Interviewer: An arginine stands out on a strand of our target, the bacterial GlcG protein, with a helix lying nearby.

The target sequence is: MTFGLATAITIAQETLRHGEHSGAAPLAVTVLDRGGHPIVQLREDGAGFLRTDLATAKAWGALGMGESSAQLAVRAANNPAFFTSLGQVSDGRIALAAGGVLCQDAHGETVGAVGVSGDTADVDQQCAIAAIQAAGLIAVGGPQ

The starting minibinder, 64 residues long, is: MYYTIIFYLPSDDDDDDDDIELTVVVHPDSDDPDYGSAQSLSDAIAEVYKHFPDVKSYEIFPRR

Folding the sequences together gives this model.
């Protein structure tokens, strides 16, 4: 199964729909392919323009490191020296807050990532997880 | 060279007149299996209209 434009649009729509139903602040969503390239970006009215960049950085860091941005944030709190170096090596392209979630297919292979920014990091992450699951994919979000 | 297309979508809330923005990335002629982006401007536009039949307008930007 290809993780392409149609699936990425569905995920982006479902992210915003979940946020609306949950009463979230306006959100920005970025969907990346497994090479870390944006497929789509969706920004609600009222979401600041930096939210799209933050959403992208959450997803990009998660994909590049192989774990959710929530897990990266936990690791960064426990090993700040390494994650400071990671920020420099990545030229500032990684955001260490929940809201970047890996997408896996039924075989457990990572096919892409979703990043969300606009409300609290926990809300951002829950919207991404819900959207990935609604698209029939496995969300790798932890920790809980 | 690739393209981005910015689609301007209607908002549900009349008090909020700013559009919802959908950006779609198009990499024509890519043979990289890791690219999930569209490879044709016309196919990308058609796919967006399937999901959002009420697109207000869109702009196409060539990117380096």
């Amino acid at each position: 199964m290809t993780f392409g434009l149609a699936t990425a649009i569905t995920i982006a729509q479902e992210t915003l729909r979940h946020g609306e139903h949950s009463g979230a602040a306006p959100l920005a969503v970025t969907v990346l392919d497994r090479g870390g390239h944006p497929i789509v970006q969706l920004r609600e009215d009222g979401a600041g323009f930096l939210r799209t960049d933050l959403a992208t950085a959450k997803a990009w860091g998660a994909l590049g490191m192989g774990e959710s941005s929530a897990q990266l944030a936990v690791r960064a709190a426990n090993n700040p020296a390494f994650f400071t170096s990671l920020g420099q090596v990545s030229d500032g392209r990684i955001a260490l807050a929940a809201g970047g979630v890996l997408c896996q297919d039924a075989h457990g292979e990572t096919v892409g990532a979703v990043g969300v920014s606009g409300d609290t990091a926990d809300v951002d992450q829950q919207c991404a997880i819900a959207a990935i699951q609604a698209a029939g994919l496995i969300a790798v979000g932890g920790p809980q | 060279m690739y393209y981005t297309i910015i689609f301007y979508l209607p908002s549900d809330d009349d008090d909020d007149d700013d559009d919802i923005e959908l950006t779609v990335v198009v990499h024509p002629d890519s043979d990289d299996p890791d690219y999930g982006s569209a490879q044709s401007l016309s196919d990308a536009i058609a796919e967006v209209y399937k999901h959002f039949p009420d697109v207000k307008s869109y702009e196409i930007f060539p990117r380096r």

How do they meet?

Designer: The structures and binding effects we discuss are all computed, and none is measured in a laboratory. The binder's second strand pairs with the target's Ile39, Gln41 and that arginine, Arg43. Its helix lies against target Leu5, Ala6 and Ile9, and a loop reaches target Asp33 through His37.

Interviewer: What does Y8R/A38P do in the first round?

Designer: It gives a predicted gain and becomes the parent sequence. In the binder's loop, Ala38 only grazes target Leu5, whereas the proline ring rests against it. Binder Ser37 also gains a hydrogen bond to the backbone of target Pro38. Binder position 8 makes no steady contact either way, so proline is the likelier contributor, though it isn't tested alone.

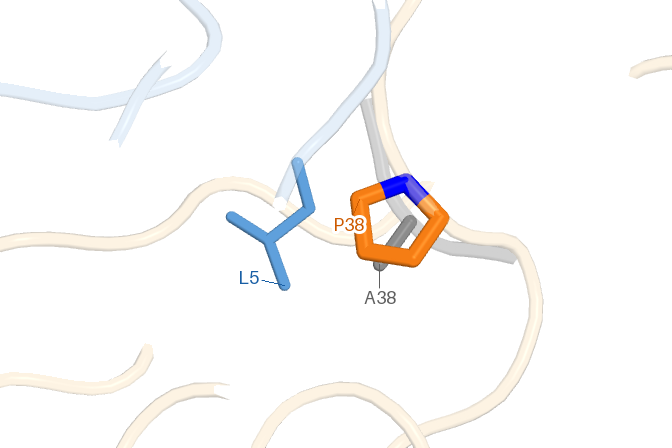
A38P beside target Leu5, with the old side chain gray, the new one orange and the target's residues blue. The close-ups each come from a single predicted structure, whose polar contacts are dashed; the description keeps to bonds found in a majority of the models.

Interviewer: And D18M/E21R/E47N on that parent?

Designer: That is a predicted loss. Binder position 21 keeps its backbone bond to target Arg43, but a salt bridge becomes a meeting of positive charges, a plausible cause. The new Met18 touches target Asp45, and Asn47 retains the contacts with target Leu5 and Ala6.

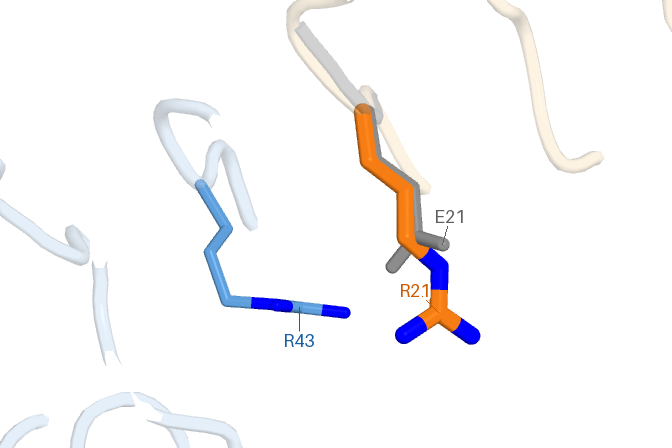
E21R beside target Arg43.

Interviewer: What about G36Y/E47R/V48S?

Designer: A large predicted loss, with no reliable placement of the binder. In the parent, Gly36 bonds through its backbone to target Asp33, Glu47 lies against the target helix, and Val48 skims target Ile9. Tyrosine may crowd the loop, but the three effects can't be separated.

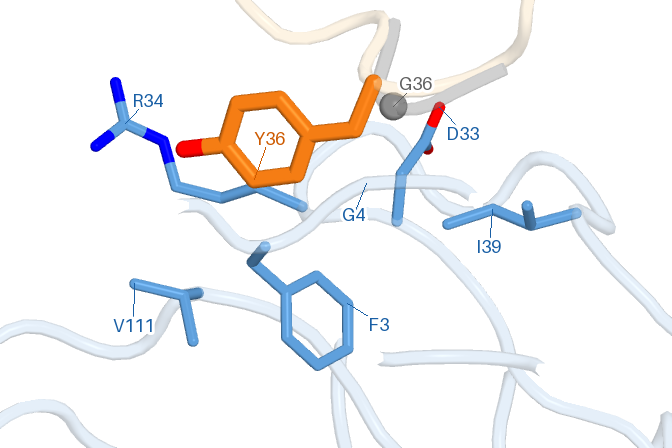
G36Y with target Phe3, Asp33, Arg34 and Ile39.

Interviewer: How does L9P/E21Q/V25P/S37Q fare?

Designer: The predicted loss is large, and the binding arrangement is uncertain. Binder Val25 normally pairs with the backbone of target Ile39. Proline lacks an amide hydrogen, so it could disrupt the binder's strands at both 9 and 25. Gln21 also gives up the charge that complements target Arg43, and Gln37 replaces the serine bonded to target Pro38.

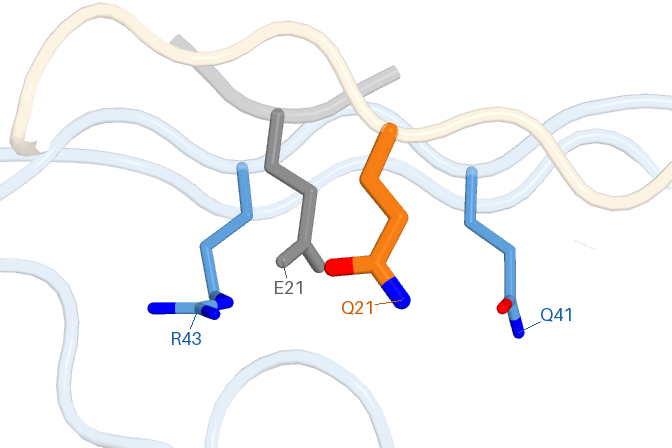
E21Q laid onto the earlier pose, near target Gln41 and Arg43.

Interviewer: What follows from I20R/L22T/P33F?

Designer: It brings a large predicted loss. The binder's Ile20 and Leu22 cover target Leu42, but their polar replacements end up near target Asp45, where Thr22 forms a hydrogen bond. The binder shifts, and its Phe33 finds no steady partner. Losing the hydrophobic cover probably outweighs the new bond.

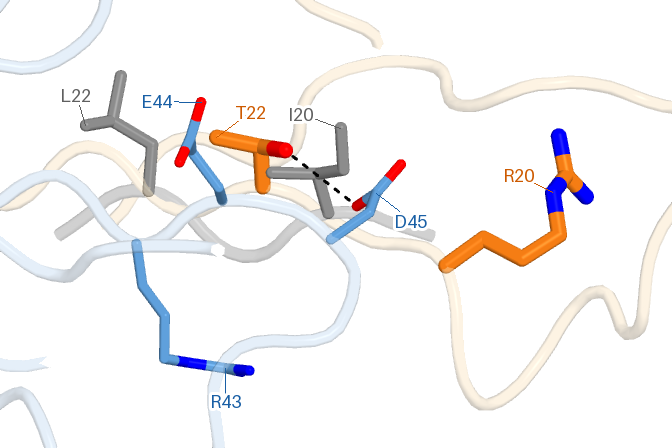
I20R/L22T with target Arg43, Glu44 and Asp45, the old binder laid onto the new pose.

Interviewer: What happens with V24N/D34E/A44L?

Designer: Predicted binding suffers a large loss, and no dependable pose emerges. In the parent, Val24 sits against target Leu5, Ala44 in the helix just reaches it, and Asp34 forms a salt bridge with target Arg34. Glutamate keeps that charge, so I suspect the polar asparagine or the bulkier leucine near target Leu5, though neither is isolated.

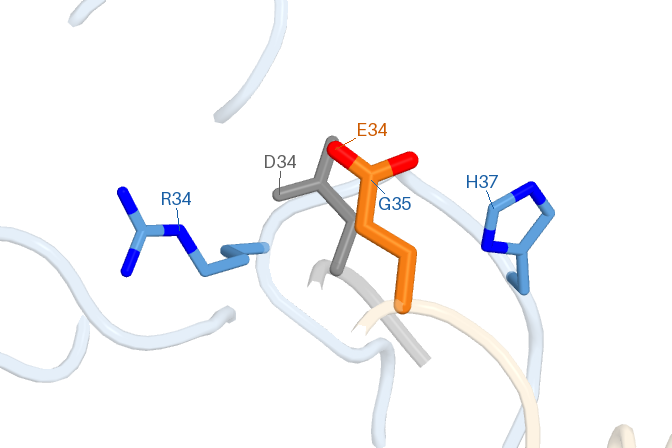
D34E laid onto the earlier pose, near target Arg34, Gly35 and His37.

Interviewer: And L22N/T23L?

Designer: Another large predicted loss. Binder Asn22 hardly reaches target Leu42, and binder positions 21 and 23 lose their backbone bonds to target Arg43 and Gln41. Both polar replacements of binder Leu22 accompany losses, suggesting that its hydrophobic side chain helps hold the strands together.

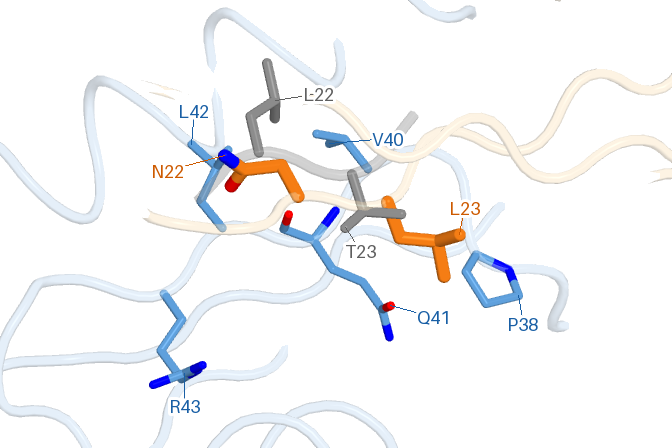
L22N/T23L with target Val40, Gln41, Leu42 and Arg43.

Interviewer: Where does Y35R/E47L leave us?

Designer: About level in the predictions, so the parent sequence stays. Binder Arg35 lies against target His37 as tyrosine does and adds a hydrogen bond, while Leu47 extends the helix contact to target Ile9. However, binder Asp34 loses touch with target Gly35, and binder Ser37 loses its bond to target Pro38. These changes may cancel out.

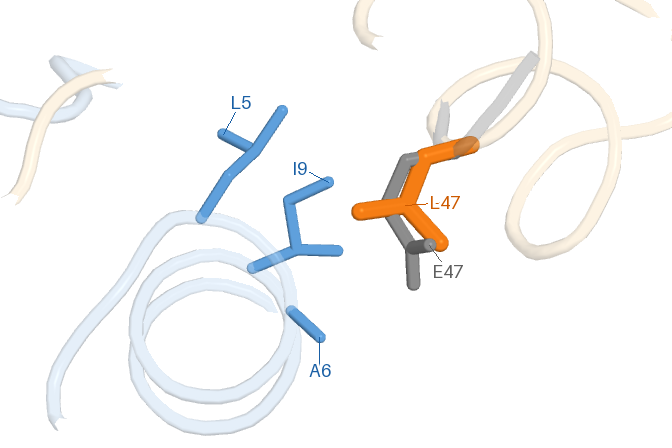
E47L beside target Leu5, Ala6 and Ile9.

Interviewer: How about D12N/E21R/E47D/F52M?

Designer: The result is a predicted loss. Binder Asn12 replaces a like-charge pairing with a hydrogen bond to target Glu20, but Arg21 again faces the positive target Arg43. The shorter Asp47 only brushes the target helix, and Met52 keeps target Gln13 while losing Ile9. Repulsion and thinner packing could both contribute.

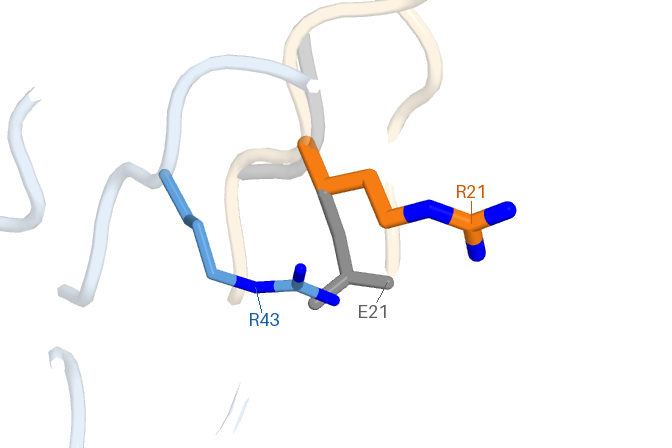
E21R next to target Arg43.

Interviewer: What does D17R/A44L do?

Designer: It produces a large predicted loss and leaves the binder's placement unresolved. In the parent, Asp17 is a loop residue at the fringe of target Asp45, and Ala44 lightly touches target Leu5. Those contacts explain little, but A44L has now appeared in two large losses, so there may be no room for leucine.

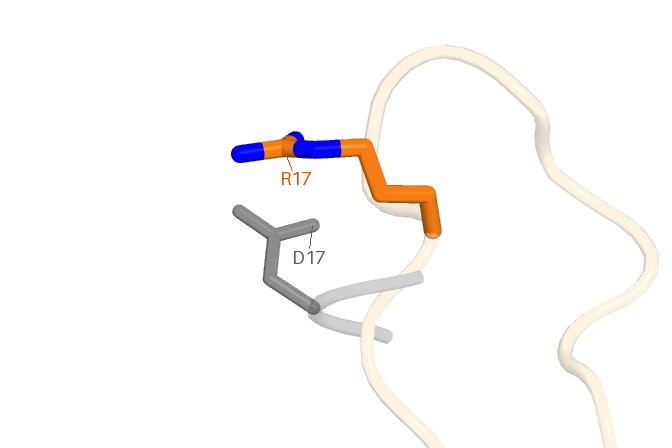
D17R, with no target residue close enough to be drawn.

Interviewer: And D19V/S37G/Q39H?

Designer: A predicted gain, and all three mutations enter the parent sequence. Binder Asp19 is only loosely near target Arg43 and Asp45, whereas Val19 makes a backbone bond with Asp45, lengthening the strand pairing. Valine's preference for strands may help. Binder Gly37 gives up serine's hydrogen bond and His39 has no lasting contact, so valine is the likeliest contributor, though that remains an inference.

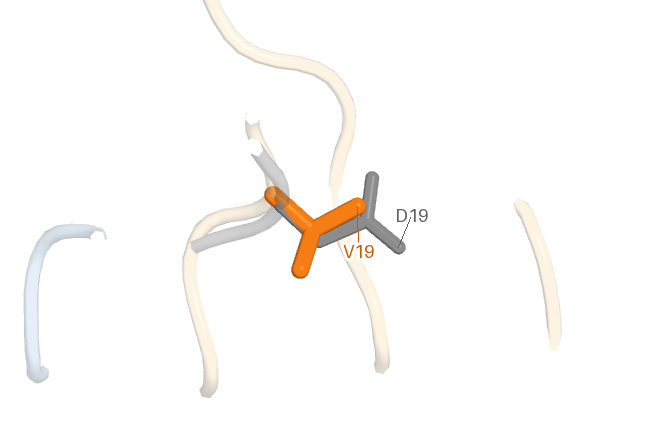
D19V, with no target residue near enough to appear.

Interviewer: How does D18N/V24L/G36F/E47D compare with that parent?

Designer: It comes out as a predicted loss. Binder Phe36 keeps the backbone bond to target Asp33 and adds packing there and on target Phe3, Arg34 and Val111, while binder Leu24 adds target Val40. Asn18 removes a negative charge near target Asp45, and Asp47 loses target Ala6. The contacts don't readily explain this outcome, though the loop may need glycine's flexibility.

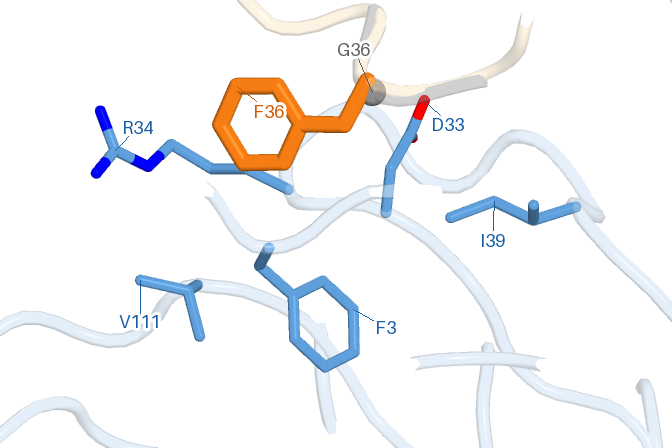
G36F among target Phe3, Asp33, Arg34, Ile39 and Val111.

Interviewer: What about G37E/P38A/A44F?

Designer: Here the predicted loss is large, with no trustworthy pose. The binder gives up the proline resting on target Leu5, swaps the flexible Gly37 for an acid near target Asp33, and again has a bulky residue at 44. Any of these could be responsible.

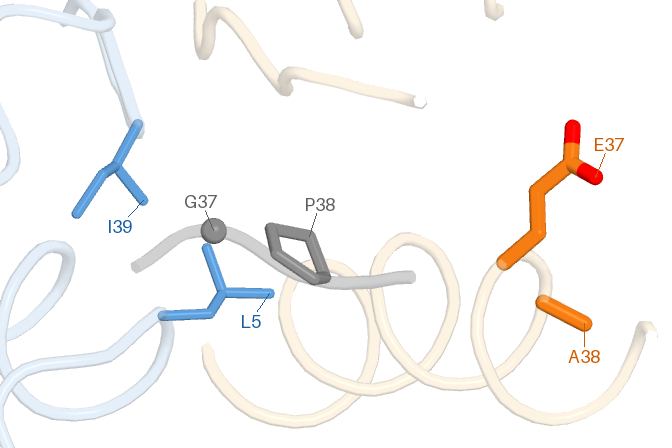
G37E/P38A laid onto the earlier pose, near target Leu5 and Ile39.

Interviewer: What follows from D16P/D18S/I20W/P62E?

Designer: This round yields a predicted gain and supplies the new parent sequence. Where binder Ile20 covers target Leu42, Trp20 also spans target Gln13, Leu16 and Glu44. Ser18 removes a like charge beside target Asp45, and binder Asp12 gains a salt bridge with target Arg17. Binder positions 16 and 62 make no steady contact before or after.

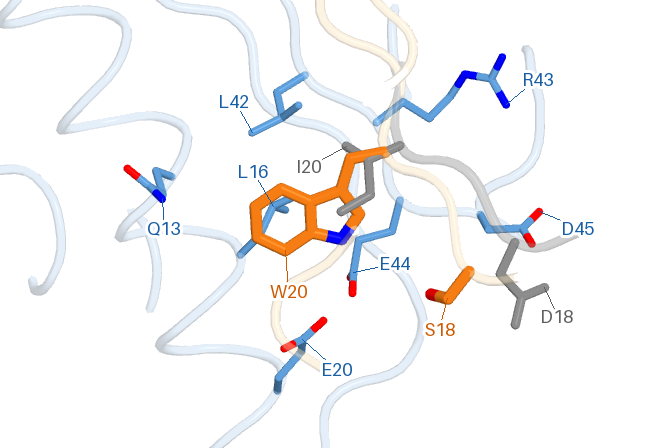
I20W/D18S with target Gln13, Leu16, Leu42, Glu44 and Asp45.

Interviewer: And W20I/E62P, reversing two of those?

Designer: Predicted binding is essentially unchanged, and the parent keeps Trp20 and Glu62. Binder Ile20 still covers target Leu16 and Leu42. The salt bridge to target Arg17 goes, while binder Ser18 gains a hydrogen bond to target Asp45. So tryptophan seems dispensable despite its wider reach, and the previous gain may owe more to D16P/D18S.

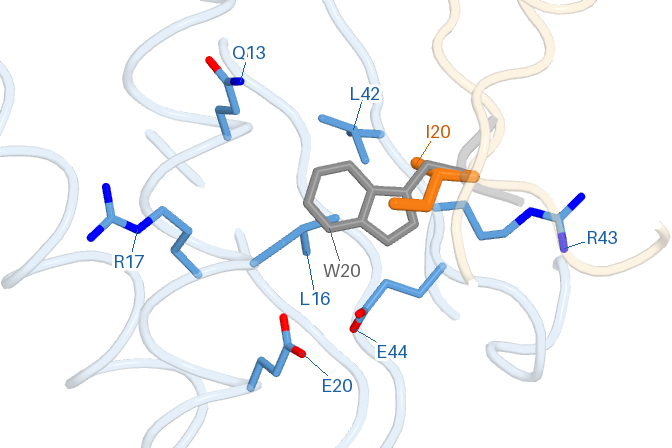
W20I with target Gln13, Leu16, Arg17, Leu42 and Glu44.

Interviewer: How does G36D/A44I fare?

Designer: It shows a large predicted loss. Binder Asp36 keeps the backbone bond but sets its negative charge against target Asp33. Binder Ile44 now presses on target Leu5, yet every enlargement of Ala44 accompanies a large loss. Repulsion and crowding are both plausible.

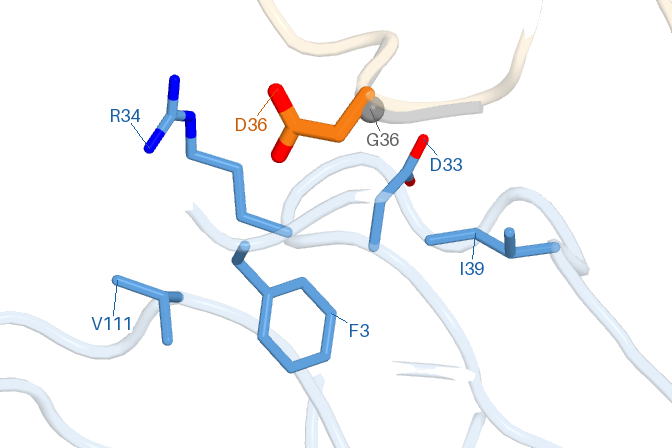
G36D with target Phe3, Asp33, Arg34, Ile39 and Val111.

Interviewer: Which design is best overall?

Designer: The one from round fourteen, a large predicted gain over the start, with a confidently modelled interface. It carries Y8R/D16P/D18S/D19V/I20W/S37G/A38P/Q39H/P62E.

Its sequence is: MYYTIIFRLPSDDDDPDSVWELTVVVHPDSDDPDYGGPHSLSDAIAEVYKHFPDVKSYEIFERR

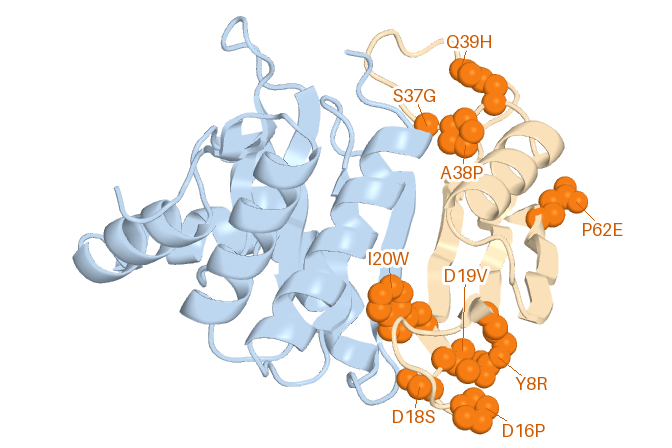
The whole final complex, with the target pale blue, the binder pale orange and the side chains that differ from the start as orange spheres.

Interviewer: What does this target want from a binder?

Designer: The predictions favor a strand whose positions 19, 21, 23 and 25 pair with the backbone of target Asp45, Arg43, Gln41 and Ile39. Along it, they favor valine at 19, glutamate at 21 opposite the arginine, and hydrophobic cover for target Leu42 from isoleucine or tryptophan at 20 and leucine at 22.

Binder Val24 and Pro38 offer nonpolar surfaces to target Leu5, while binder Glu47, His51 and Phe52 line the target helix. In the binder's loop, the favored pattern is an acid at 34 for target Arg34, tyrosine or arginine at 35 against target His37, and glycine at 36.

The predictions argue against prolines in the middle of the binder's pairing strand, polar residues at 22, a positive charge at 21, any side chain at 36 and bulk at 44. Because every round combines mutations, these preferences remain inferences.